# Changing a minibinder against an XRE family transcriptional regulator

The starting design is a 73-residue minibinder that lays its second helix across the target, an XRE family transcriptional regulator from *Roseburia intestinalis*. All structures and binding effects described here come from computation rather than experiment.

Target sequence: MGKITDMNTRALENAENYDDAKLNGLFDAKEFCTELSNLINSKGLKIDEILDHCYISRSYLMDMKNPSKNIQPKRNKILDLCLGINASKEETNTLLRLAHYQPLDSRGENLDRIIIWGLAQKKNNEEIRSKLYEYGYTEFWEQ

Starting binder sequence: LLEQLRELQQEAMKSRNPEVFRALIKALFTLHRVQRRMAERGGHHHHHHLTDEDKAEIERAIDKLREKLREAQ

The two are predicted to dock like this:
Amino acid sequence: MGKITDMNTRALENAENYDDAKLNGLFDAKEFCTELSNLINSKGLKIDEILDHCYISRSYLMDMKNPSKNIQPKRNKILDLCLGINASKEETNTLLRLAHYQPLDSRGENLDRIIIWGLAQKKNNEEIRSKLYEYGYTEFWEQ
Amino acid sequence: LLEQLRELQQEAMKSRNPEVFRALIKALFTLHRVQRRMAERGGHHHHHHLTDEDKAEIERAIDKLREKLREAQ
């Protein structure tokens, strides 16, 4: 949270064109939370159902949904949530983009490739995590 | 129970066996769900005490993990 605020301030300080600076570096919690709420509602899921399929805490999930907190969720937490609610790759990448993270990229590490595969094959969070463990991605999710 | 599961997790990582990993992940999710239920059952001040049902649920998941570890040897 502090690092993003510092980055935004320096980007604004160095920008010659405010219209360009306005588009870059701004995390918009309201837009992220709106998209997240729409996604959860479209899946017909209650909070307890989401928590049963994710490894995130109730407090973390409620913070992710609350625009007043103005909190940028961590990339792995967004991924864990998306796996738990059976989001599509496109829905996942929309949330990642709104949170200012790189999208799932099949040309990168096995982590992203396994997640893309799991979402396309409609695997659940437990199945995808098990596959991630096979490739050594065990500590990524515990933060 | 938690320390027992952590020891089994270390063994599971050495196995590099998909069936073991599936059992481990199920045990970890079971523990997570039980911990959430404990927090909610404790009301305003969390008295983190396992019910007999919660303990049995975790023990069954751990027993399954042990079974898969034995099969993987």

The binder spans two patches of the target. On one, binder Phe21, Leu24 and Ile25, with Met13 from helix 1, lie against a target helix that includes Glu126, Ser130, Tyr133 and Glu134. On the other, binder His32, Arg33, Arg36 and Glu40 meet the target's stretch from Asp48 to Arg58. Binder Phe29 touches both patches.

Each candidate is built from and compared with the reference, the best design so far. Residues discussed here with numbers up to 40 belong to the binder, and those from 48 onward belong to the target.

## H32L

What happens when leucine replaces His32 in helix 2?

Prediction: Binding is greatly reduced. His32 hydrogen-bonds to the backbone of target Cys54 and rests against Tyr55 in the same loop. Leucine can neither make that bond nor offer a ring, which may explain the loss, although the candidate's placement is too uncertain to show its contacts.

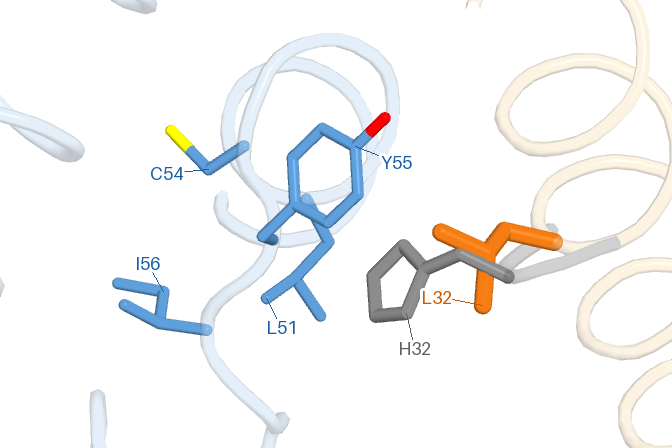
H32L near target Cys54 and Tyr55, with the old side chain gray, the new one orange and target residues blue. Dashes in these pictures mark polar contacts in a single prediction; the description keeps to bonds found in a majority of the models.

## H32F

How does phenylalanine fare at the same position?

Prediction: This change weakens binding. Phe32 keeps the contact with target Tyr55 and reaches Ile56, but the hydrogen bond to Cys54 is gone. Since it costs less than leucine, a flat ring probably supplies part of what histidine offers, and the polar nitrogen the rest.

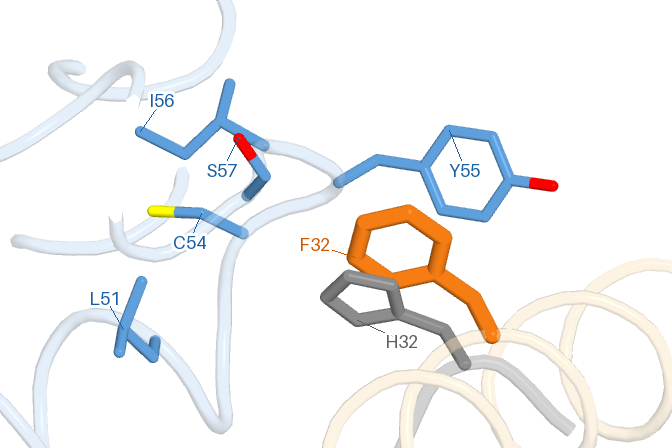
H32F beside target Cys54, Tyr55 and Ile56.

## L28N/R36W

What if Leu28 becomes asparagine and Arg36 becomes tryptophan?

Prediction: Together they reduce binding. In the reference, Leu28 only grazes target Tyr55 and Tyr133, while Arg36 forms salt bridges with Asp48 and Asp52. Tryptophan has no charge to pair with those acids, but with two changes and no reliable arrangement of the complex, neither can be singled out.

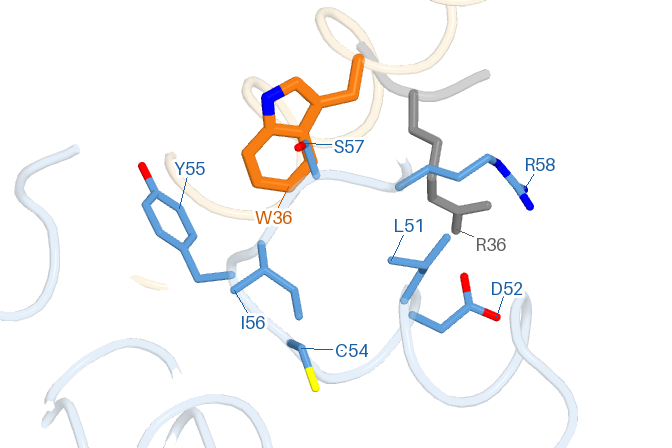
R36W near target Leu51, Asp52 and Arg58.

## F21L

What does exchanging Phe21 for leucine do?

Prediction: Binding is greatly improved. Phe21 lies against target Tyr133 and Glu134, whereas Leu21 contacts Ser130 and Glu134. Elsewhere, binder Leu28 settles against Tyr133, and Arg16 and His32 gain hydrogen bonds to the backbones of Glu134 and Leu51, respectively. The smaller side chain may let the whole helix sit more snugly. F21L enters the reference.

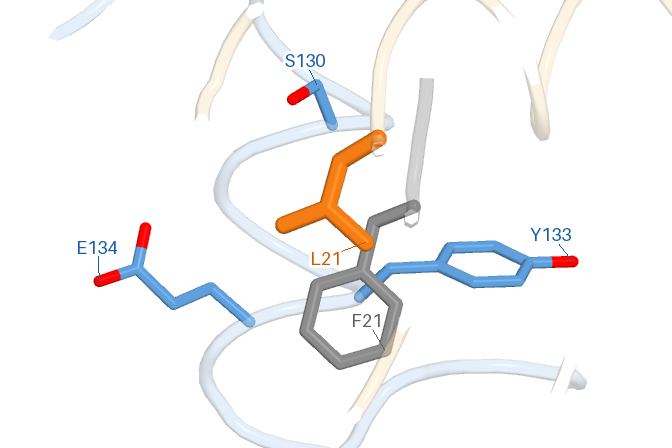
F21L beside target Ser130, Tyr133 and Glu134.

## E40Q

How does the design respond to glutamine in place of Glu40?

Prediction: It binds much more weakly. The salt bridge with target Arg58 gives way to a hydrogen bond with Asp48. Far from the change, binder Arg16 loses its backbone bond to Glu134 and Leu21 leaves Ser130, so the cost may reflect a shift of the binder rather than the missing charge alone.

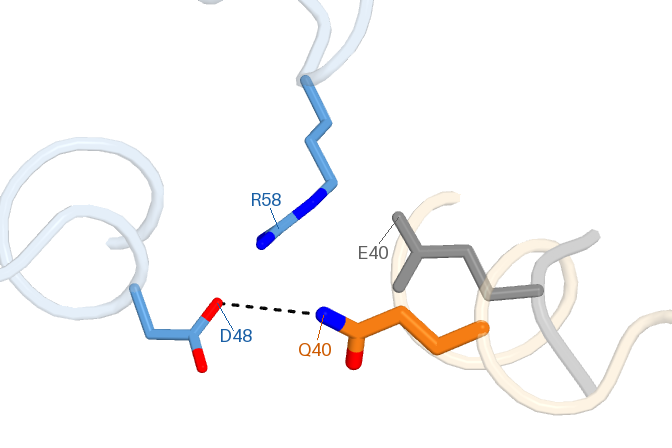
E40Q with target Asp48 and Arg58.

## Q9M

What comes of putting methionine at position 9, in helix 1?

Prediction: Binding drops sharply. Gln9 only brushes target Tyr133 and Thr138, and the methionine candidate has no dependable placement. A nonpolar side chain may be unsuited to this edge of the interface, but such faint contacts do not explain so large a loss.

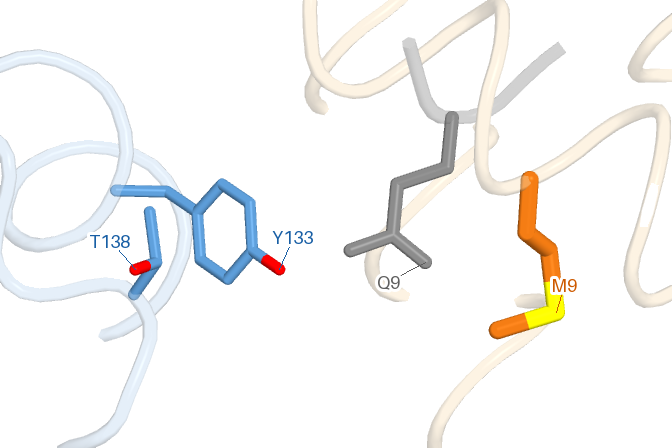
Q9M near target Tyr133 and Thr138.

## F29Y

What is the effect of adding a hydroxyl to Phe29, making it tyrosine?

Prediction: The change strongly weakens binding. Phe29 sits between the two patches, against target His53, Cys54, Tyr55 and Arg129. The tyrosine candidate cannot be positioned with certainty, so it is only an inference that this site accommodates an extra polar group poorly.

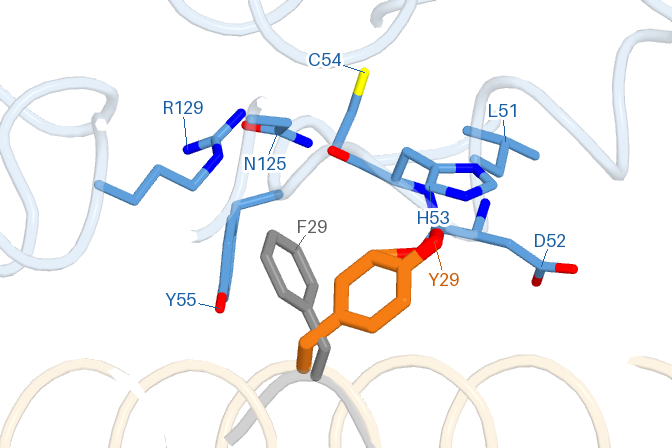
F29Y among target His53, Cys54, Tyr55 and Arg129.

## L21N/R36K

How do asparagine at 21 and lysine at 36 work together?

Prediction: Binding is much reduced. Asn21 keeps only a faint touch on target Ser130. Lys36 bonds to the backbones of Leu51 and Cys54 instead of pairing with Asp48 and Asp52. The two backbone bonds gained with F21L also disappear, as does binder Met13's contact with Thr138. Both patches suffer, and either change could be responsible.

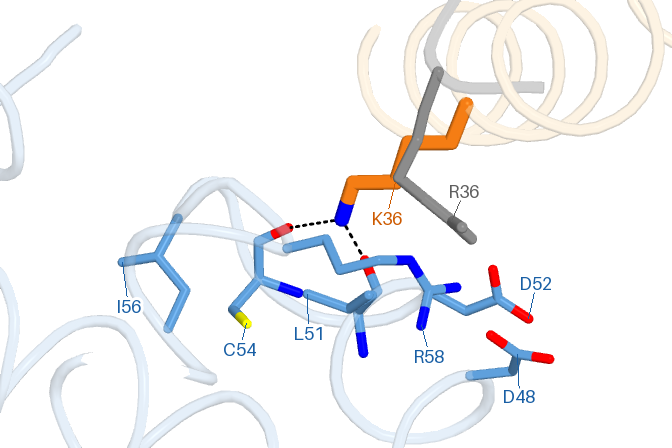
R36K near target Asp48, Leu51, Asp52 and Cys54.

## R22V

What follows from shortening Arg22 to valine?

Prediction: The change strengthens binding. In the reference, Arg22 merely skims target Glu126, Glu127 and Ser130, forming no salt bridge. Val22 rests against Glu127, and this compact contact may be worth more than a long, loosely held side chain. The gain comes even though binder Met13 leaves Thr138 and Arg16 loses its backbone bond to Glu134. R22V is carried forward alongside F21L.

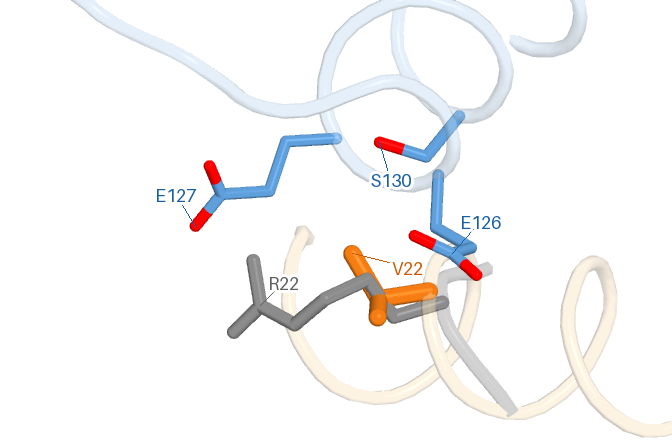
R22V beside target Glu126, Glu127 and Ser130.

## E40Y

How does tyrosine do in place of Glu40?

Prediction: Binding is far weaker. Glu40 pairs with target Arg58, while Tyr40 finds no lasting contact with the target. The bulky ring seems to give up an interaction at this end of helix 2 and supply nothing in return.

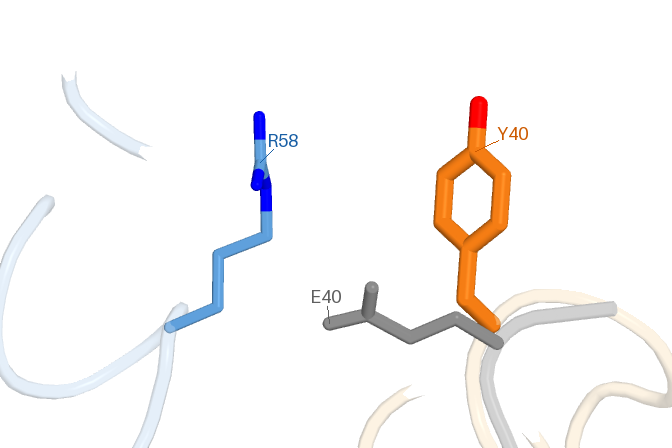
E40Y with target Arg58.

## L21Y/E40R

What happens with tyrosine at 21 and arginine at 40?

Prediction: The pair greatly reduces binding. Tyrosine returns a large ring to the spot where Leu21 meets target Ser130 and Glu134, and arginine puts a positive charge where Glu40 pairs with Arg58. Crowding and repulsion are both plausible, but the complex is too poorly defined to show either.

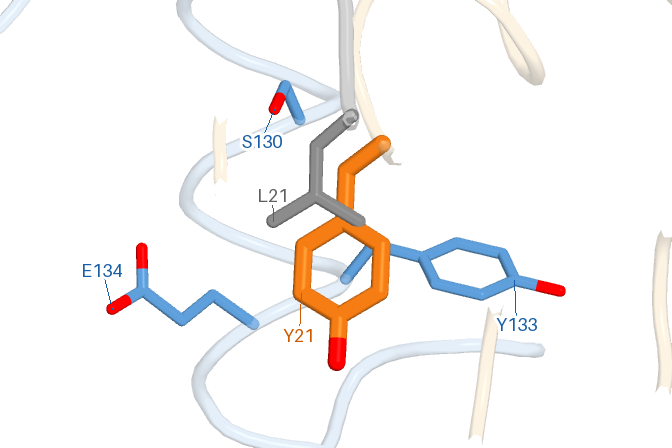
L21Y near target Ser130, Tyr133 and Glu134.

## F29Y with Val22 present

How does tyrosine at 29 fare now that the reference carries valine at 22?

Prediction: Once again binding falls steeply. Tyr29 hydrogen-bonds to target Asn125, Arg129 and the backbone of His53, but no longer lies against Cys54, and binder Arg36 loses its salt bridge with Asp48. Accommodating the hydroxyl apparently costs more than its bonds repay, so extra hydrogen bonds need not mean a better design.

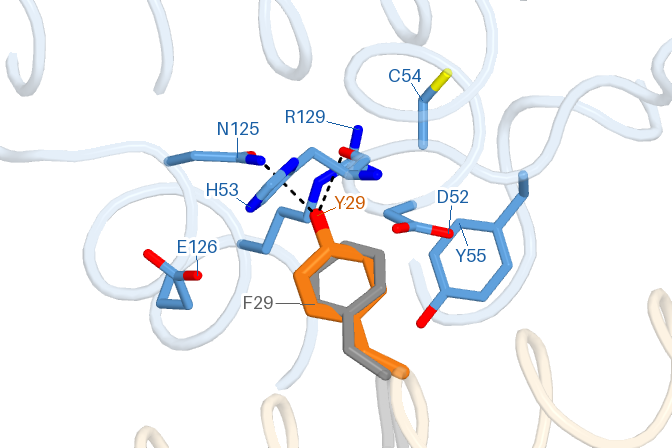
F29Y among target His53, Cys54, Asn125 and Arg129.

## R33Y

What does tyrosine do in place of Arg33?

Prediction: It weakens binding considerably. Both side chains lie against target Asp52, so the contacts alone do not account for the difference. A rigid, neutral ring may suit this acidic neighborhood less well than a flexible, positive chain.

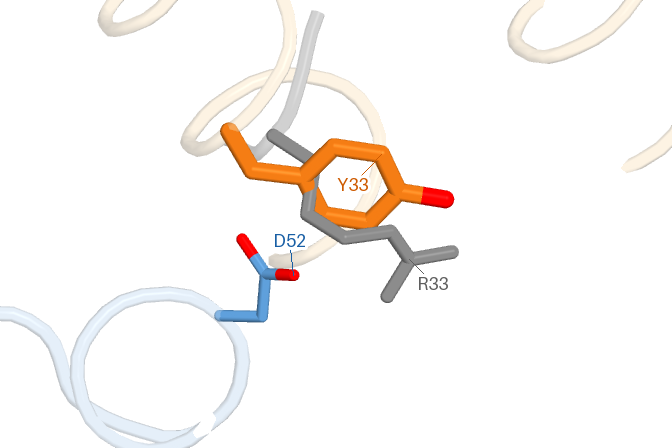
R33Y beside target Asp52.

## R33K

And what about lysine at position 33?

Prediction: Binding is essentially unchanged. Lys33 rests on target Asp52 as arginine does, and binder Phe29 adds a contact with Asn125. Set beside the tyrosine result, this suggests that positive charge or flexibility matters more than arginine's particular shape. The reference keeps Arg33.

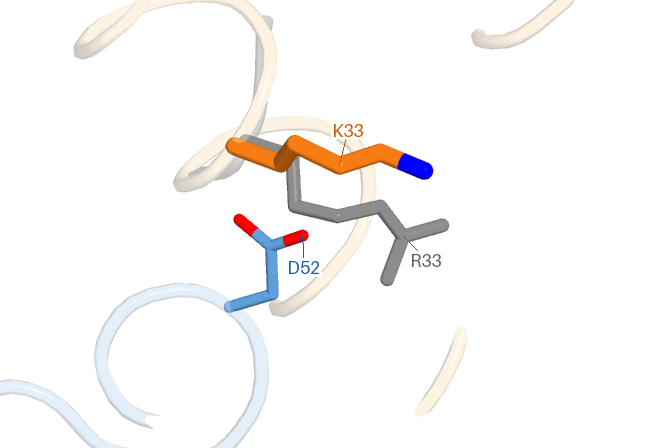
R33K beside target Asp52.

## V22E

What is the result of turning Val22 into glutamate?

Prediction: Binding is greatly reduced. Glu22 gives up valine's contact with target Glu127 and scarcely reaches Ser130, plausibly because Glu126 and Glu127 repel it. Binder Arg16 loses a salt bridge with Glu134, Leu21 leaves Ser130 and Leu28 leaves Tyr133. Gains elsewhere, including a salt bridge from binder Arg33 to Glu126, do not compensate.

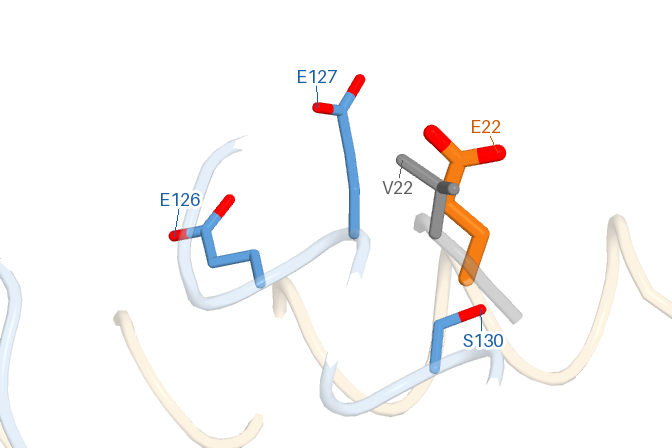
V22E near target Glu126, Glu127 and Ser130.

## L21Y/E40D

How does tyrosine at 21 combine with aspartate at 40?

Prediction: This candidate binds far less well. Tyr21 still contacts target Ser130 and Glu134, and Asp40 still pairs with Arg58. However, binder Arg16 loses its salt bridge with Glu134 and Leu28 comes off Tyr133, while Gln9 gains a hydrogen bond to Tyr133. A ring at 21 may disturb its neighbors, which would fit the F21L result, but the two changes are not separated.

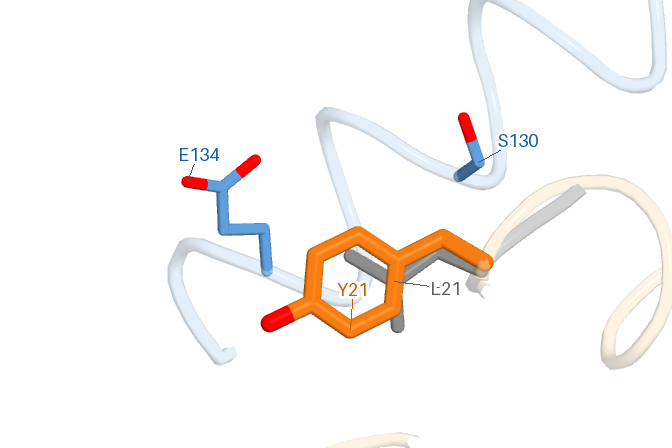
L21Y beside target Ser130 and Glu134.

## L24I

What happens when Leu24 becomes its isomer, isoleucine?

Prediction: Binding is reduced. Ile24 still touches target Tyr133, and binder Gln9 gains a hydrogen bond to that tyrosine, but Leu28 loses contact with it. Branching closer to the backbone may spoil the fit of the nonpolar side chains around the ring.

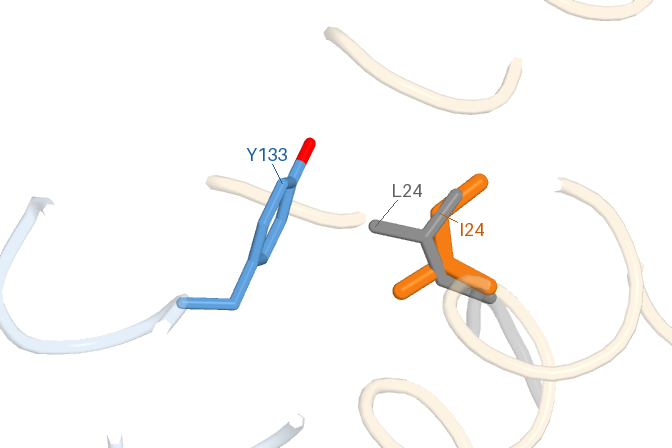
L24I against target Tyr133.

## E40Q with Val22 present

How does glutamine at 40 fare in the reference that includes R22V?

Prediction: Binding stays about the same. Gln40 gives up the salt bridge with target Arg58 and only grazes Asp48, yet the distant losses seen with the earlier E40Q candidate do not recur. The salt bridge therefore seems dispensable in this setting, and the cost of a change can depend on the rest of the binder. Glu40 stays in the reference.

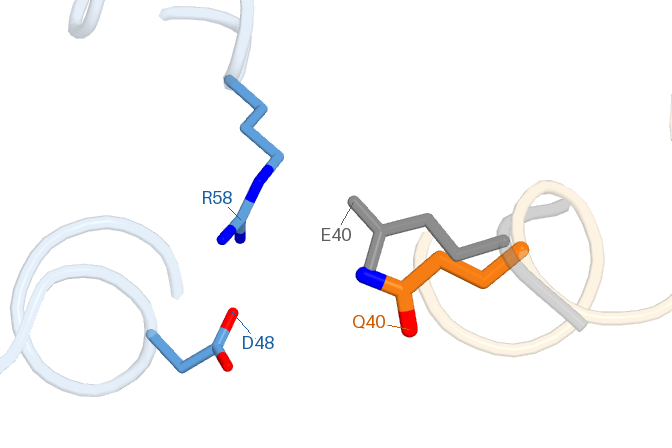
E40Q with target Asp48 and Arg58.

## Q9E/T30A

What do glutamate at 9 and alanine at 30 do together?

Prediction: They improve binding. Where Gln9 hardly reaches target Tyr133, Glu9 lies against it and forms a hydrogen bond, as suits a carboxylate beside a tyrosine hydroxyl. Binder Arg33 also gains a bond to the backbone of Asp52. Neither Thr30 nor Ala30 steadily touches the target, but alanine could help by stabilizing helix 2, so the credit cannot be divided. Both changes are kept.

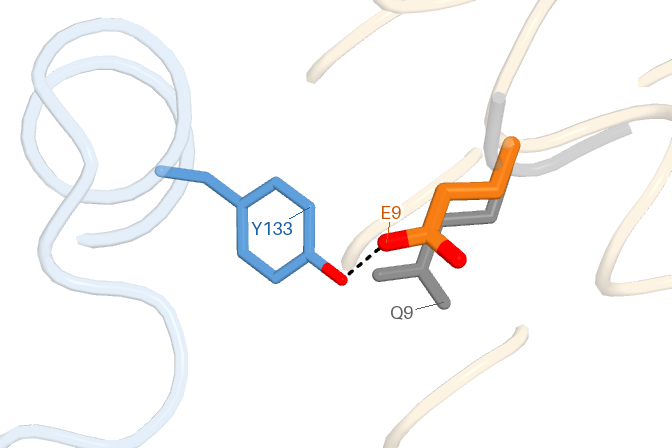
Q9E beside target Tyr133.

## The resulting design

The best design carries Q9E/F21L/R22V/T30A. Its predicted binding is greatly improved over the start, and its interface is modelled with confidence.

Final binder sequence: LLEQLRELEQEAMKSRNPEVLVALIKALFALHRVQRRMAERGGHHHHHHLTDEDKAEIERAIDKLREKLREAQ

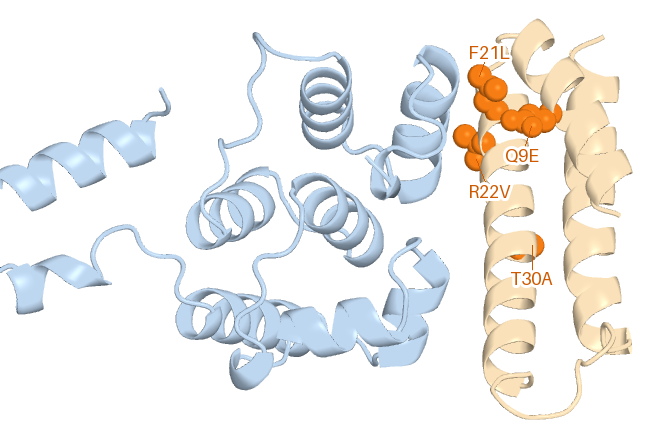
The final complex, with the target pale blue, the binder pale orange and side chains that differ from the start as orange spheres.

## What this target wants from a binder

Along the target helix bearing Tyr133, the predictions favor closely fitting nonpolar side chains: leucine at binder position 21, valine at 22 and leucine rather than isoleucine at 24. Met13, Leu24, Ile25 and Leu28 surround Tyr133, while Arg16 pairs with target Glu134. Glutamate at 9, tested only with Ala30, adds a polar contact at the edge.

Between the patches, the predictions favor phenylalanine at 29, and at 32 a histidine that can both rest on target Tyr55 and bond to the Cys54 backbone. Near target Asp52, arginine or lysine suits position 33. Arg36 forms a salt bridge there and looks worth keeping, though it is never changed alone. At 40, glutamate is the safer choice opposite target Arg58, since glutamine is tolerated in only one of two settings.

The predictions disfavor a large ring at 21, an acid at 22, methionine at 9, purely nonpolar side chains at 32, and tyrosine at 29, 33 or 40.